# Nanobody variants against phosphoribosyl-ATP pyrophosphatase

Target, phosphoribosyl-ATP pyrophosphatase from Alphaproteobacteria: MHSFSLDDLAAIISARAQSTASSSYTKSLLEAGPGRAAKKFGEEAVELVIAAVEGKRPEIVSEAADVLYHLLVLLASRGVTLDEALAELERRTSQSGHEEKAARPGAKSAAR

Starting nanobody, numbered sequentially along the chain: QVQLVETGGGLVQTGGSLRLSCKASGRTFDLVYMGWFRQAPGKERDFVAKIFLPTGKTTYADSVKGRFTISRDNASNMVYLLMNNLKPEDTAVYYCAAEELRIGPDRLFARTDYWGQGTQVTVSS

Predicted starting complex, target first:
């Protein structure tokens, strides 16, 4: 069976943001503006940090799920897509660290 | 609050084809999946196929891969199951199913399942 993905979650959030037939928590967060979405994301991020330090796997999984949802809502509050964030990561992983070091004048990393 | 009505069942020969239809009505905006399950006499209800409504992504049980195709018509709230190369072991009552996902502030995700009445498919030798 194919598992639920972040793309699936983004698709749900996008559909709920466009909904006219029902009141939704997702739409209410987006209508309240980026400040509200940012606050909710920050709260869940702190809960995840606490769960991770305490080492209770079920709480870590639960808080991570909440963080992922609120992250995507926060991005949507400013019109940023999941794909844009992933494209930025792809750009960074494509850059050669060796090209950057080689371009610096006087680089002598291996001599020491 | 969501009603599912299946049509298209019947008798067909081994190797034949049949298309099932499911109409969803009522409050359908929060549905995230629609799909098909089947129950042979004396057996548990088994998964057949499902479609993720936001994107159209499909999932199939191994026993029907390559023979069955699930599809949808967004305009009519219809989901279809095209069954090709039918075998006697495909004989069952086929149920349309839907999954509703509500997202809320206290419980971030709340799931509700809906079922149709079922339609009989009989594959003769």
């Amino acid at each position: 069976m194919h598992s639920f993905s972040l793309d699936d979650l983004a698709a749900i959030i996008s559909a709920r943001a466009q909904s006219t037939a029902s009141s939704s928590y997702t739409k209410s967060l987006l209508e309240a503006g980026p400040g509200r979405a940012a606050k909710k994301f920050g709260e869940e991020a702190v809960e995840l940090v606490i769960a991770a330090v305490e080492g209770k796997r079920p709480e870590i999984v639960s808080e991570a799920a909440d963080v992922l949802y609120h992250l995507l809502v926060l991005l949507a509050s400013r019109g940023v897509t999941l794909d844009e964030a992933l494209a930025e990561l792809e750009r960074r992983t494509s850059q050669s660290g060796h090209e950057e070091k080689a371009a610096r004048p006087g680089a002598k990393s291996a001599a020491r | 609050q969501v009603q599912l009505v299946e049509t298209g069942g019947g008798l067909v020969q081994t190797g034949g084809s049949l298309r099932l239809s499911c109409k969803a009505s009522g409050r359908t905006f929060d549905l995230v999946y629609m799909g098909w399950f089947r129950q042979a006499p004396g057996k548990e209800r088994d998964f057949v196929a499902k479609i993720f409504l936001p994107t159209g992504k499909t999932t199939y049980a191994d026993s029907v891969k390559g023979r069955f195709t699930i599809s949808r018509d967004n305009a009519s709230n219809m989901v279809y199951l095209l069954m090709n190369n039918l075998k006697p072991e495909d004989t069952a009552v086929y149920y349309c199913a839907a999954e509703e996902l509500r997202i809320g502030p206290d419980r971030l995700f709340a799931r509700t399942d809906y079922w149709g009445q079922g339609t009989q498919v009989t594959v003769s030798s």

All structures and effects on binding were predicted from computer models of the interface, and none was measured.

1. The mutation D106→E lengthened an acidic CDR3 side chain that had no persistent contact with the target. The variant scored level with the starting design, which remained the reference. E106 also made no lasting contact, so the extra methylene probably had little to act on.

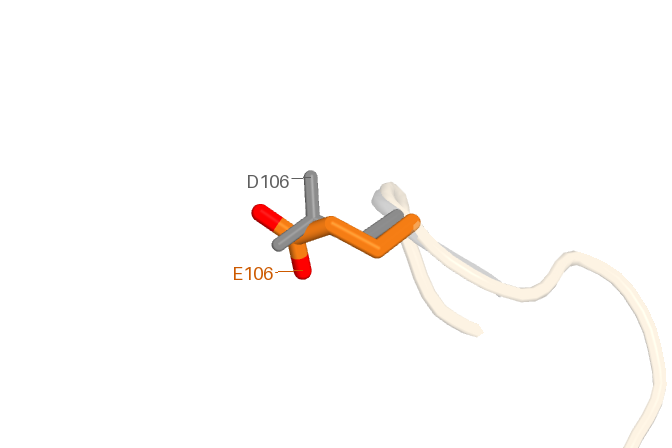
D106→E, with the old side chain in gray and the new one in orange; target residues, blue in the close-ups, are too distant to appear here. Dashes in these pictures mark polar contacts in a single prediction; some don't hold up in repeat predictions, and the text doesn't count them.

2. R102→K replaced a CDR3 arginine that only grazed target R16. Predicted binding was essentially unchanged, and the mutation was not kept. The lysine preserved the positive charge but lost the marginal contact, which evidently contributed little.

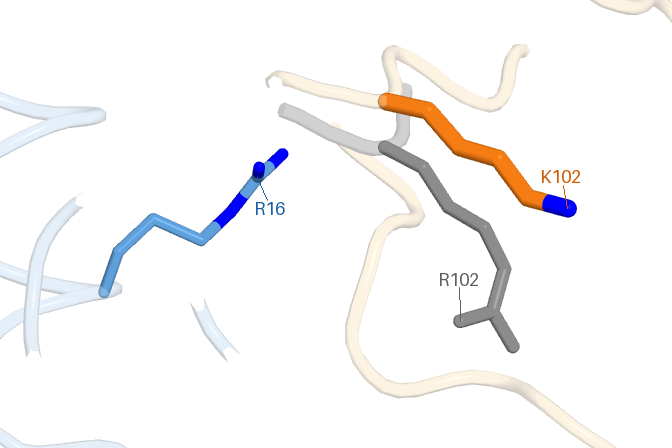
R102→K beside target R16.

3. F52→P and P54→N were made together in CDR2, where F52 lay against target D8 and I12, and P54 against A11 and I12. This variant scored far below the reference and could not be placed reliably on the target. Removing the aromatic ring and introducing a polar amide may have uncovered the hydrophobic patch around I12, and moving the proline may have reshaped the loop. The two effects could not be separated.

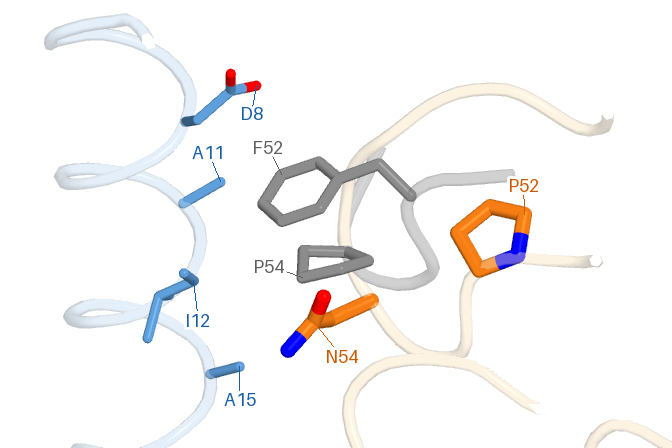
F52→P and P54→N with target D8, A11, I12 and A15.

4. F29→W enlarged a CDR1 ring resting on target A21, while K57→R replaced a CDR2 lysine that formed a salt bridge with target D8. The pair was predicted to stabilize the complex, and the variant became the reference. W29 still rested on A21. R57 kept the salt bridge and also packed against and hydrogen-bonded to target H2, although binder L108 lost contact with target Y25. Arginine's longer reach and additional hydrogen-bond donors offered a plausible explanation, but this variant alone could not assign the gain.

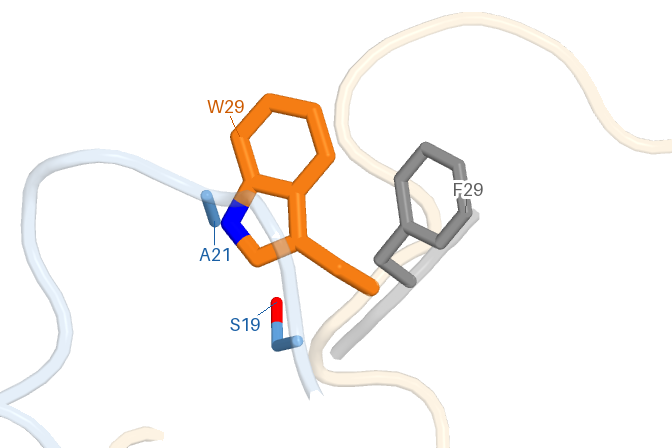
F29→W near target S19 and A21.

5. W29→F restored the original ring at the contact with target A21, leaving R57 in place. The score hardly moved, and the reference kept W29. Phenylalanine covered A21 as tryptophan had, suggesting that either ring sufficed and that the preceding gain came mainly from K57→R.

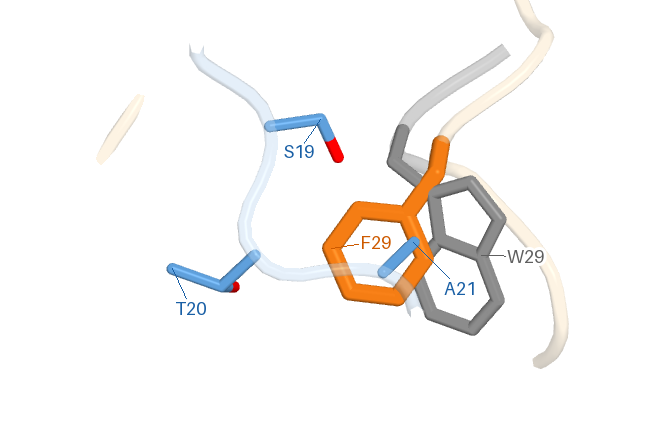
W29→F near target S19, T20 and A21.

6. F52→Y added a hydroxyl to the CDR2 ring on target D8 and I12, and I103→N replaced a CDR3 side chain lying against target Y69. The combination was predicted to bind much worse than the reference, and no dependable binding geometry emerged. Both mutations added polarity at largely nonpolar contacts, where burying a polar group without a suitable partner can be costly.

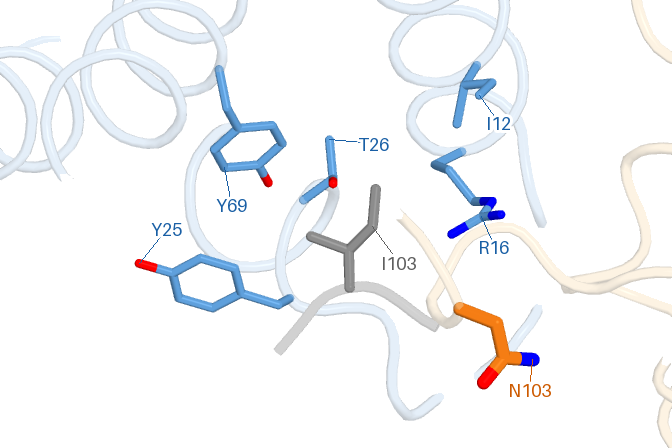
I103→N, overlaid on the earlier design's pose, with target I12, R16, Y25, T26 and Y69.

7. F52→E and I103→W altered the same binder positions, which met target D8 and I12 from CDR2 and target Y69 from CDR3. The variant fell far below the reference in score, and its position on the target was uncertain. A glutamate could have been repelled by D8 while covering I12 poorly, and tryptophan may have been too bulky beside Y69. Either could have accounted for the loss.

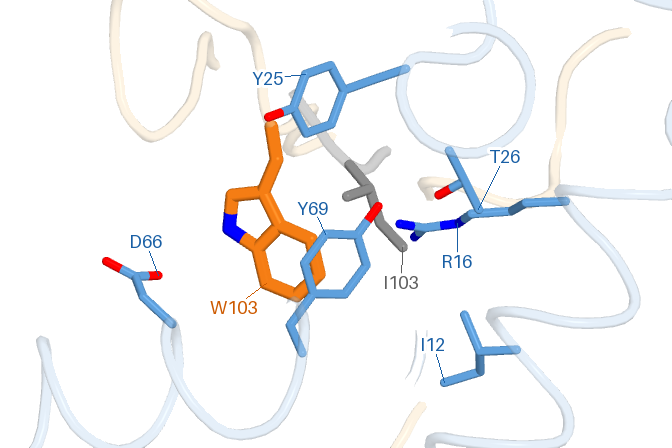
I103→W among target I12, R16, Y25, T26, D66 and Y69.

8. F109→R exchanged a CDR3 ring that contacted target L9 and Y69 for a charged side chain. This single mutation was predicted to destabilize the complex severely, and it left no reliable model of the bound state. Although target D66 was nearby, arginine apparently could not replace the hydrophobic packing of phenylalanine.

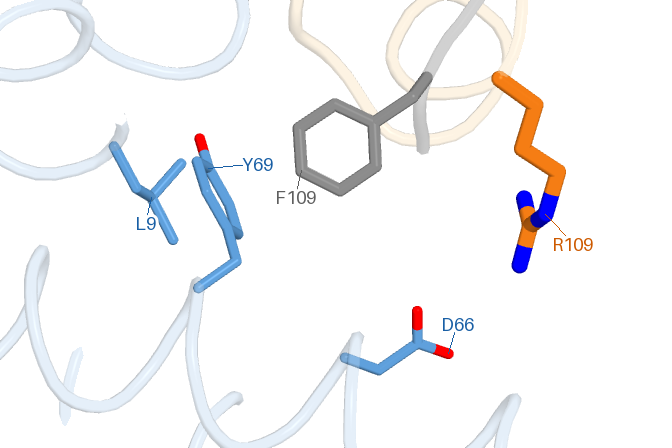
F109→R, overlaid on the earlier design's pose, with target L9, D66 and Y69.

9. T55→S trimmed a CDR2 residue at the edge of target A11, and L108→R replaced a CDR3 leucine set against target D66 and Y69. The score dropped far below that of the reference, with no trustworthy placement of the nanobody. Putting a charge into the closely packed leucine site seemed the more disruptive change, despite the possibility of pairing with D66, but neither mutation was tested alone.

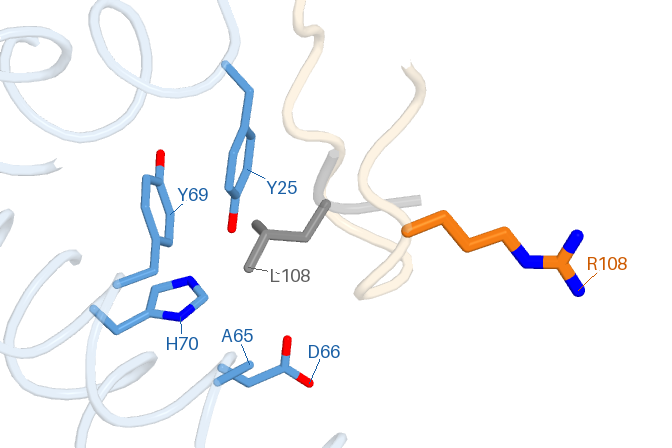
L108→R with target Y25, A65, D66, Y69 and H70.

10. D30→E and I103→L were both conservative mutations. In CDR1, D30 held target R16 through a salt bridge, a backbone hydrogen bond and packing, while I103 contacted target Y69. The variant was predicted to bind worse than the reference. E30 nevertheless retained all of those interactions, and L103 touched R16 as well as Y69. The contacts did not explain the decline, which may have reflected a poorer fit at either site.

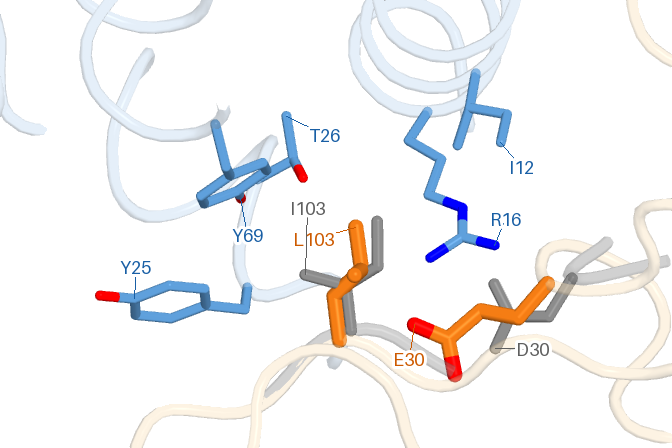
D30→E and I103→L with target I12, R16, Y25, T26 and Y69.

11. F52→Y was next made alone, at the CDR2 contact with target D8 and I12. It scored below the reference. Y52 kept both contacts and added a hydrogen bond to the D8 backbone, and binder L108 regained target Y25. The new bond may not have repaid the cost of taking the hydroxyl out of water. Because the loss was smaller than in variant 6, I103→N had probably added to the damage there.

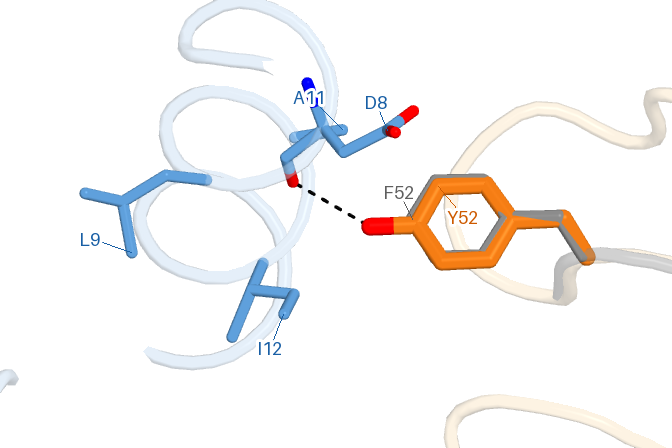
F52→Y with target D8, L9, A11 and I12.

12. R107→P changed a CDR3 residue that had no sustained contact with the target. Predicted binding improved, and this variant became the reference, carrying W29, R57 and P107. The proline made no lasting contact either, but binder L108 picked up target Y25, while binder F109 lost L9 and stayed on Y69. The benefit was probably indirect: proline restricts the backbone and may have held the loop in a favorable shape.

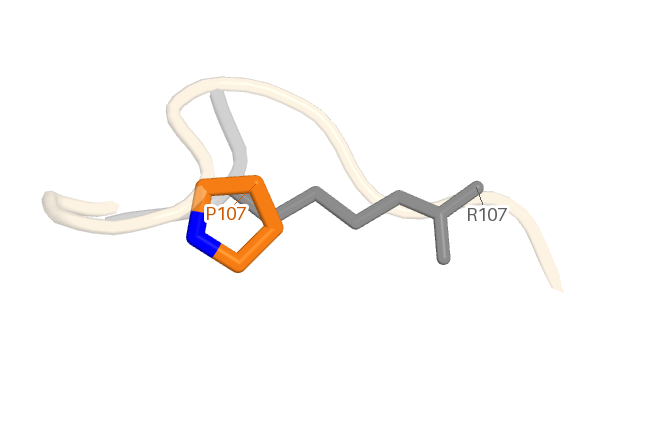
R107→P, with no target residue near enough to be shown.

13. P105→Y replaced the CDR3 proline that sat against target Y25. A large destabilization of the complex was predicted. Y105 did not stack on Y25 and found no other steady partner. The compact proline ring probably supplied both a close fit and a backbone constraint that tyrosine could not.

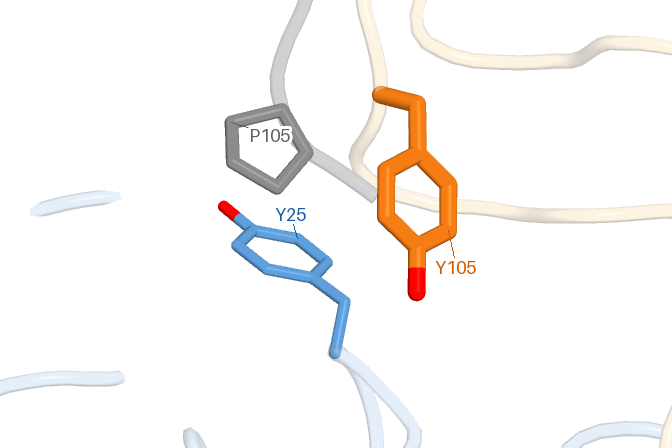
P105→Y beside target Y25.

14. F109→D put a short acidic side chain in place of the CDR3 ring on target Y69. The variant scored far below the reference. D109 made no persistent contact, and neighboring L108 came away from target Y25, D66 and Y69; a new hydrogen bond from binder W29 to target S23 did not compensate. Repulsion from D66 may have contributed, but since arginine had also scored poorly here, loss of the hydrophobic ring was the likelier common cause.

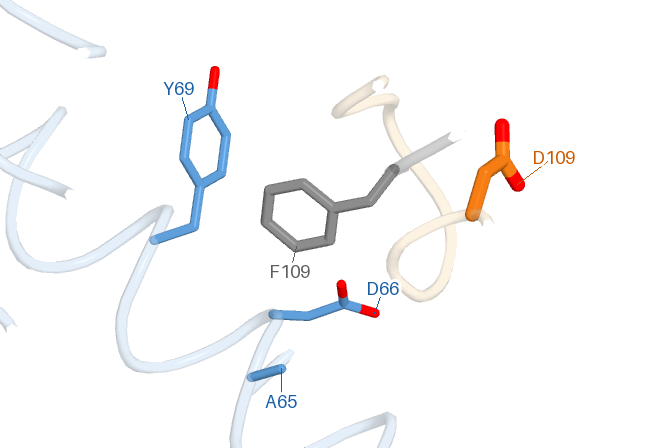
F109→D with target A65, D66 and Y69.

15. V32→Y enlarged a CDR1 side chain in contact with target I12. The variant scored on a par with the reference, and valine was retained. Y32 still lay against I12 and gained no other partner, suggesting that the site had room for a ring but little use for it.

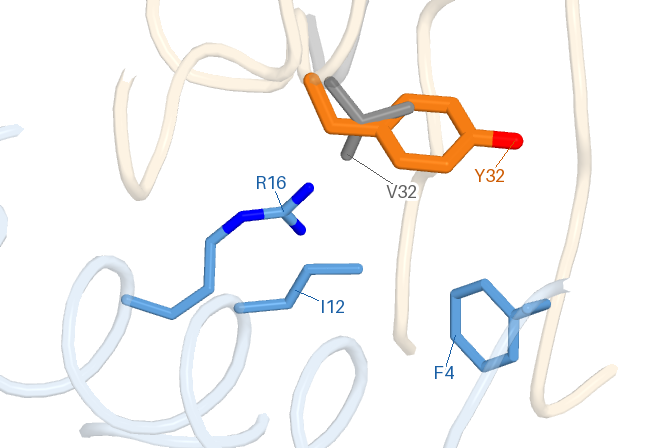
V32→Y with target F4, I12 and R16.

16. L101→Y changed a CDR3 residue whose backbone hydrogen-bonded to target R16. The variant was predicted to bind far worse than the reference. Yet the hydrogen bond survived, binder F52 gained target A11, and binder F109 regained target L9. These contacts left the result unexplained, although the larger side chain may have disturbed packing within the loop.

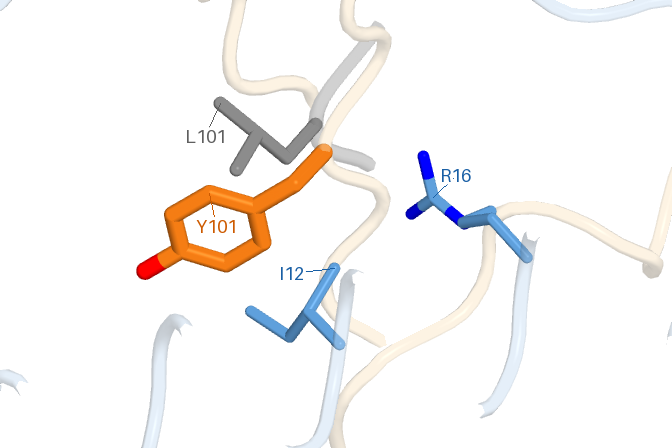
L101→Y with target I12 and R16.

17. V32→W and P54→I added bulk in CDR1 and CDR2, where both original residues touched target I12 and P54 also touched A11. Together they scored far below the reference. The old contacts persisted, while W32 reached target F4 and I54 reached target A15, so broader contact did not mean a better predicted interface. Crowding around I12 or loss of the proline's rigidity could have been responsible. The earlier tolerance of tyrosine at 32 did not establish that tryptophan would fit.

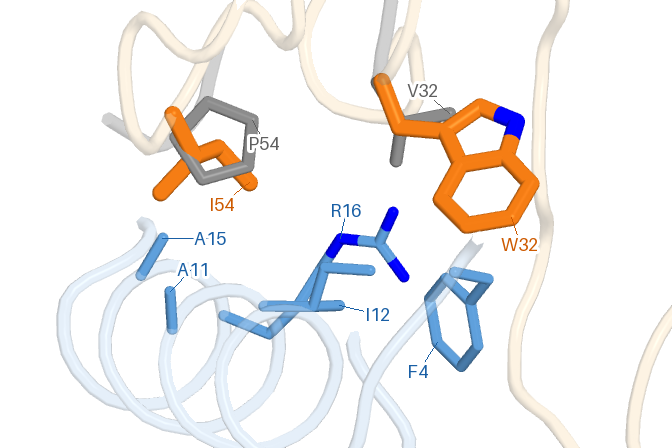
V32→W and P54→I with target F4, A11, I12, A15 and R16.

18. I103→A cut the CDR3 side chain on target Y69 down to a methyl group. Predicted binding was much worse than for the reference. A103 touched target Y25 but no longer Y69, suggesting that the bulk of isoleucine was needed to fill the space beside that ring.

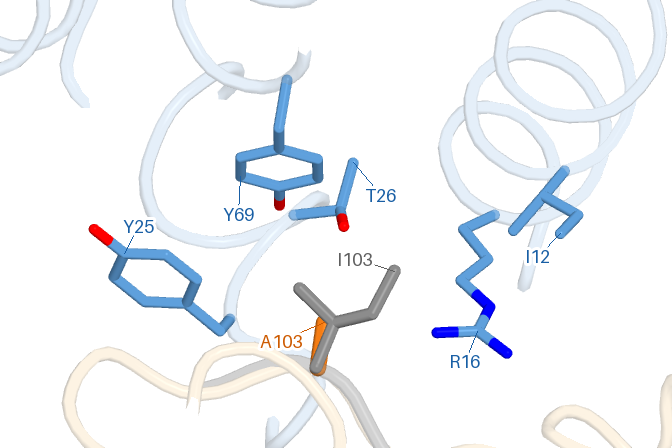
I103→A among target I12, R16, Y25, T26 and Y69.

19. I103→L and F109→L replaced two CDR3 residues that both leaned on target Y69, keeping each hydrophobic. The pair was predicted to destabilize the complex strongly. L103 held Y69 and reached target I12, but L109 had no steady contact and binder L108 lost target Y25. The lost contact at 109 pointed to a need for the aromatic ring, although L103 had also appeared in a lower-scoring variant and may have shared responsibility.

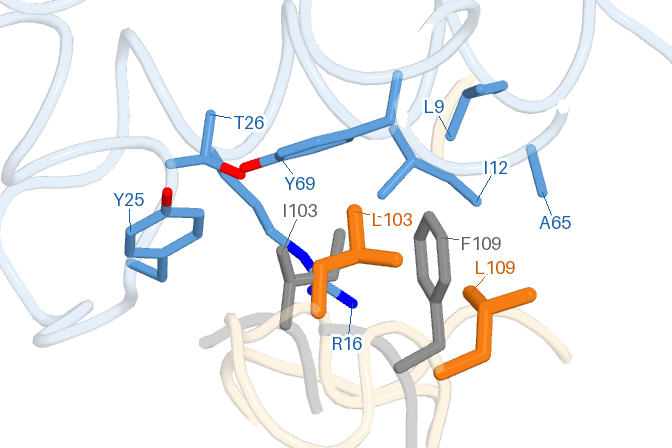
I103→L and F109→L with target L9, I12, R16, Y25, T26, A65 and Y69.

The best design was variant 12, which combined F29→W, K57→R and R107→P. It scored far above the starting nanobody, and its interface was predicted with moderate confidence.

Final sequence: QVQLVETGGGLVQTGGSLRLSCKASGRTWDLVYMGWFRQAPGKERDFVAKIFLPTGRTTYADSVKGRFTISRDNASNMVYLLMNNLKPEDTAVYYCAAEELRIGPDPLFARTDYWGQGTQVTVSS

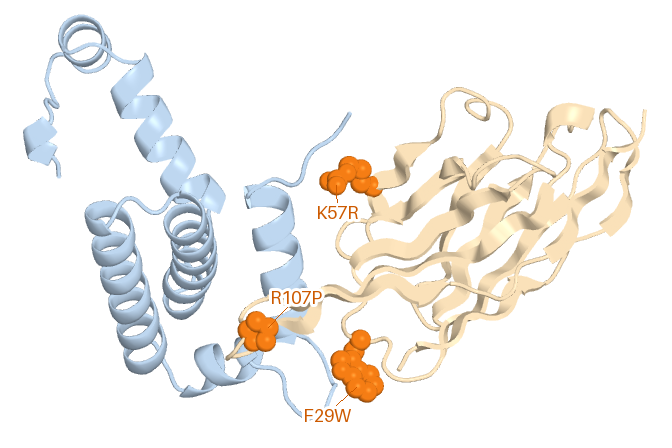
The final complex, with the target in pale blue, the nanobody in pale orange and the side chains that differ from the start as orange spheres.

The predictions favored closely fitted hydrophobic side chains on two mainly helical patches of the target. On one, binder V32, F52 and P54 covered target I12, with F52 extending to D8 and P54 to A11. Phenylalanine was preferred to tyrosine at 52, whereas 32 accepted valine or tyrosine. On the other, binder I103, L108 and F109 surrounded target Y69, with L108 also meeting Y25, D66 and H70, and P105 resting on Y25. Every variant that altered one of these CDR3 residues scored lower, even when the replacement was hydrophobic.

Around these patches, the models favored arginine at binder position 57 opposite target D8, although its contact with H2 did not persist in the final design. Target R16 was held by the acidic D30 and the backbone of L101, and either phenylalanine or tryptophan at 29 covered target A21. Proline was favored at 107, probably for loop shape, while conservative changes at 102 and 106 made little difference. The predictions argued against placing charged or polar groups in the hydrophobic patches, shrinking I103, giving up the ring at 109, or putting tyrosine at 101 or 105. Additional contacts alone were a poor guide to predicted binding.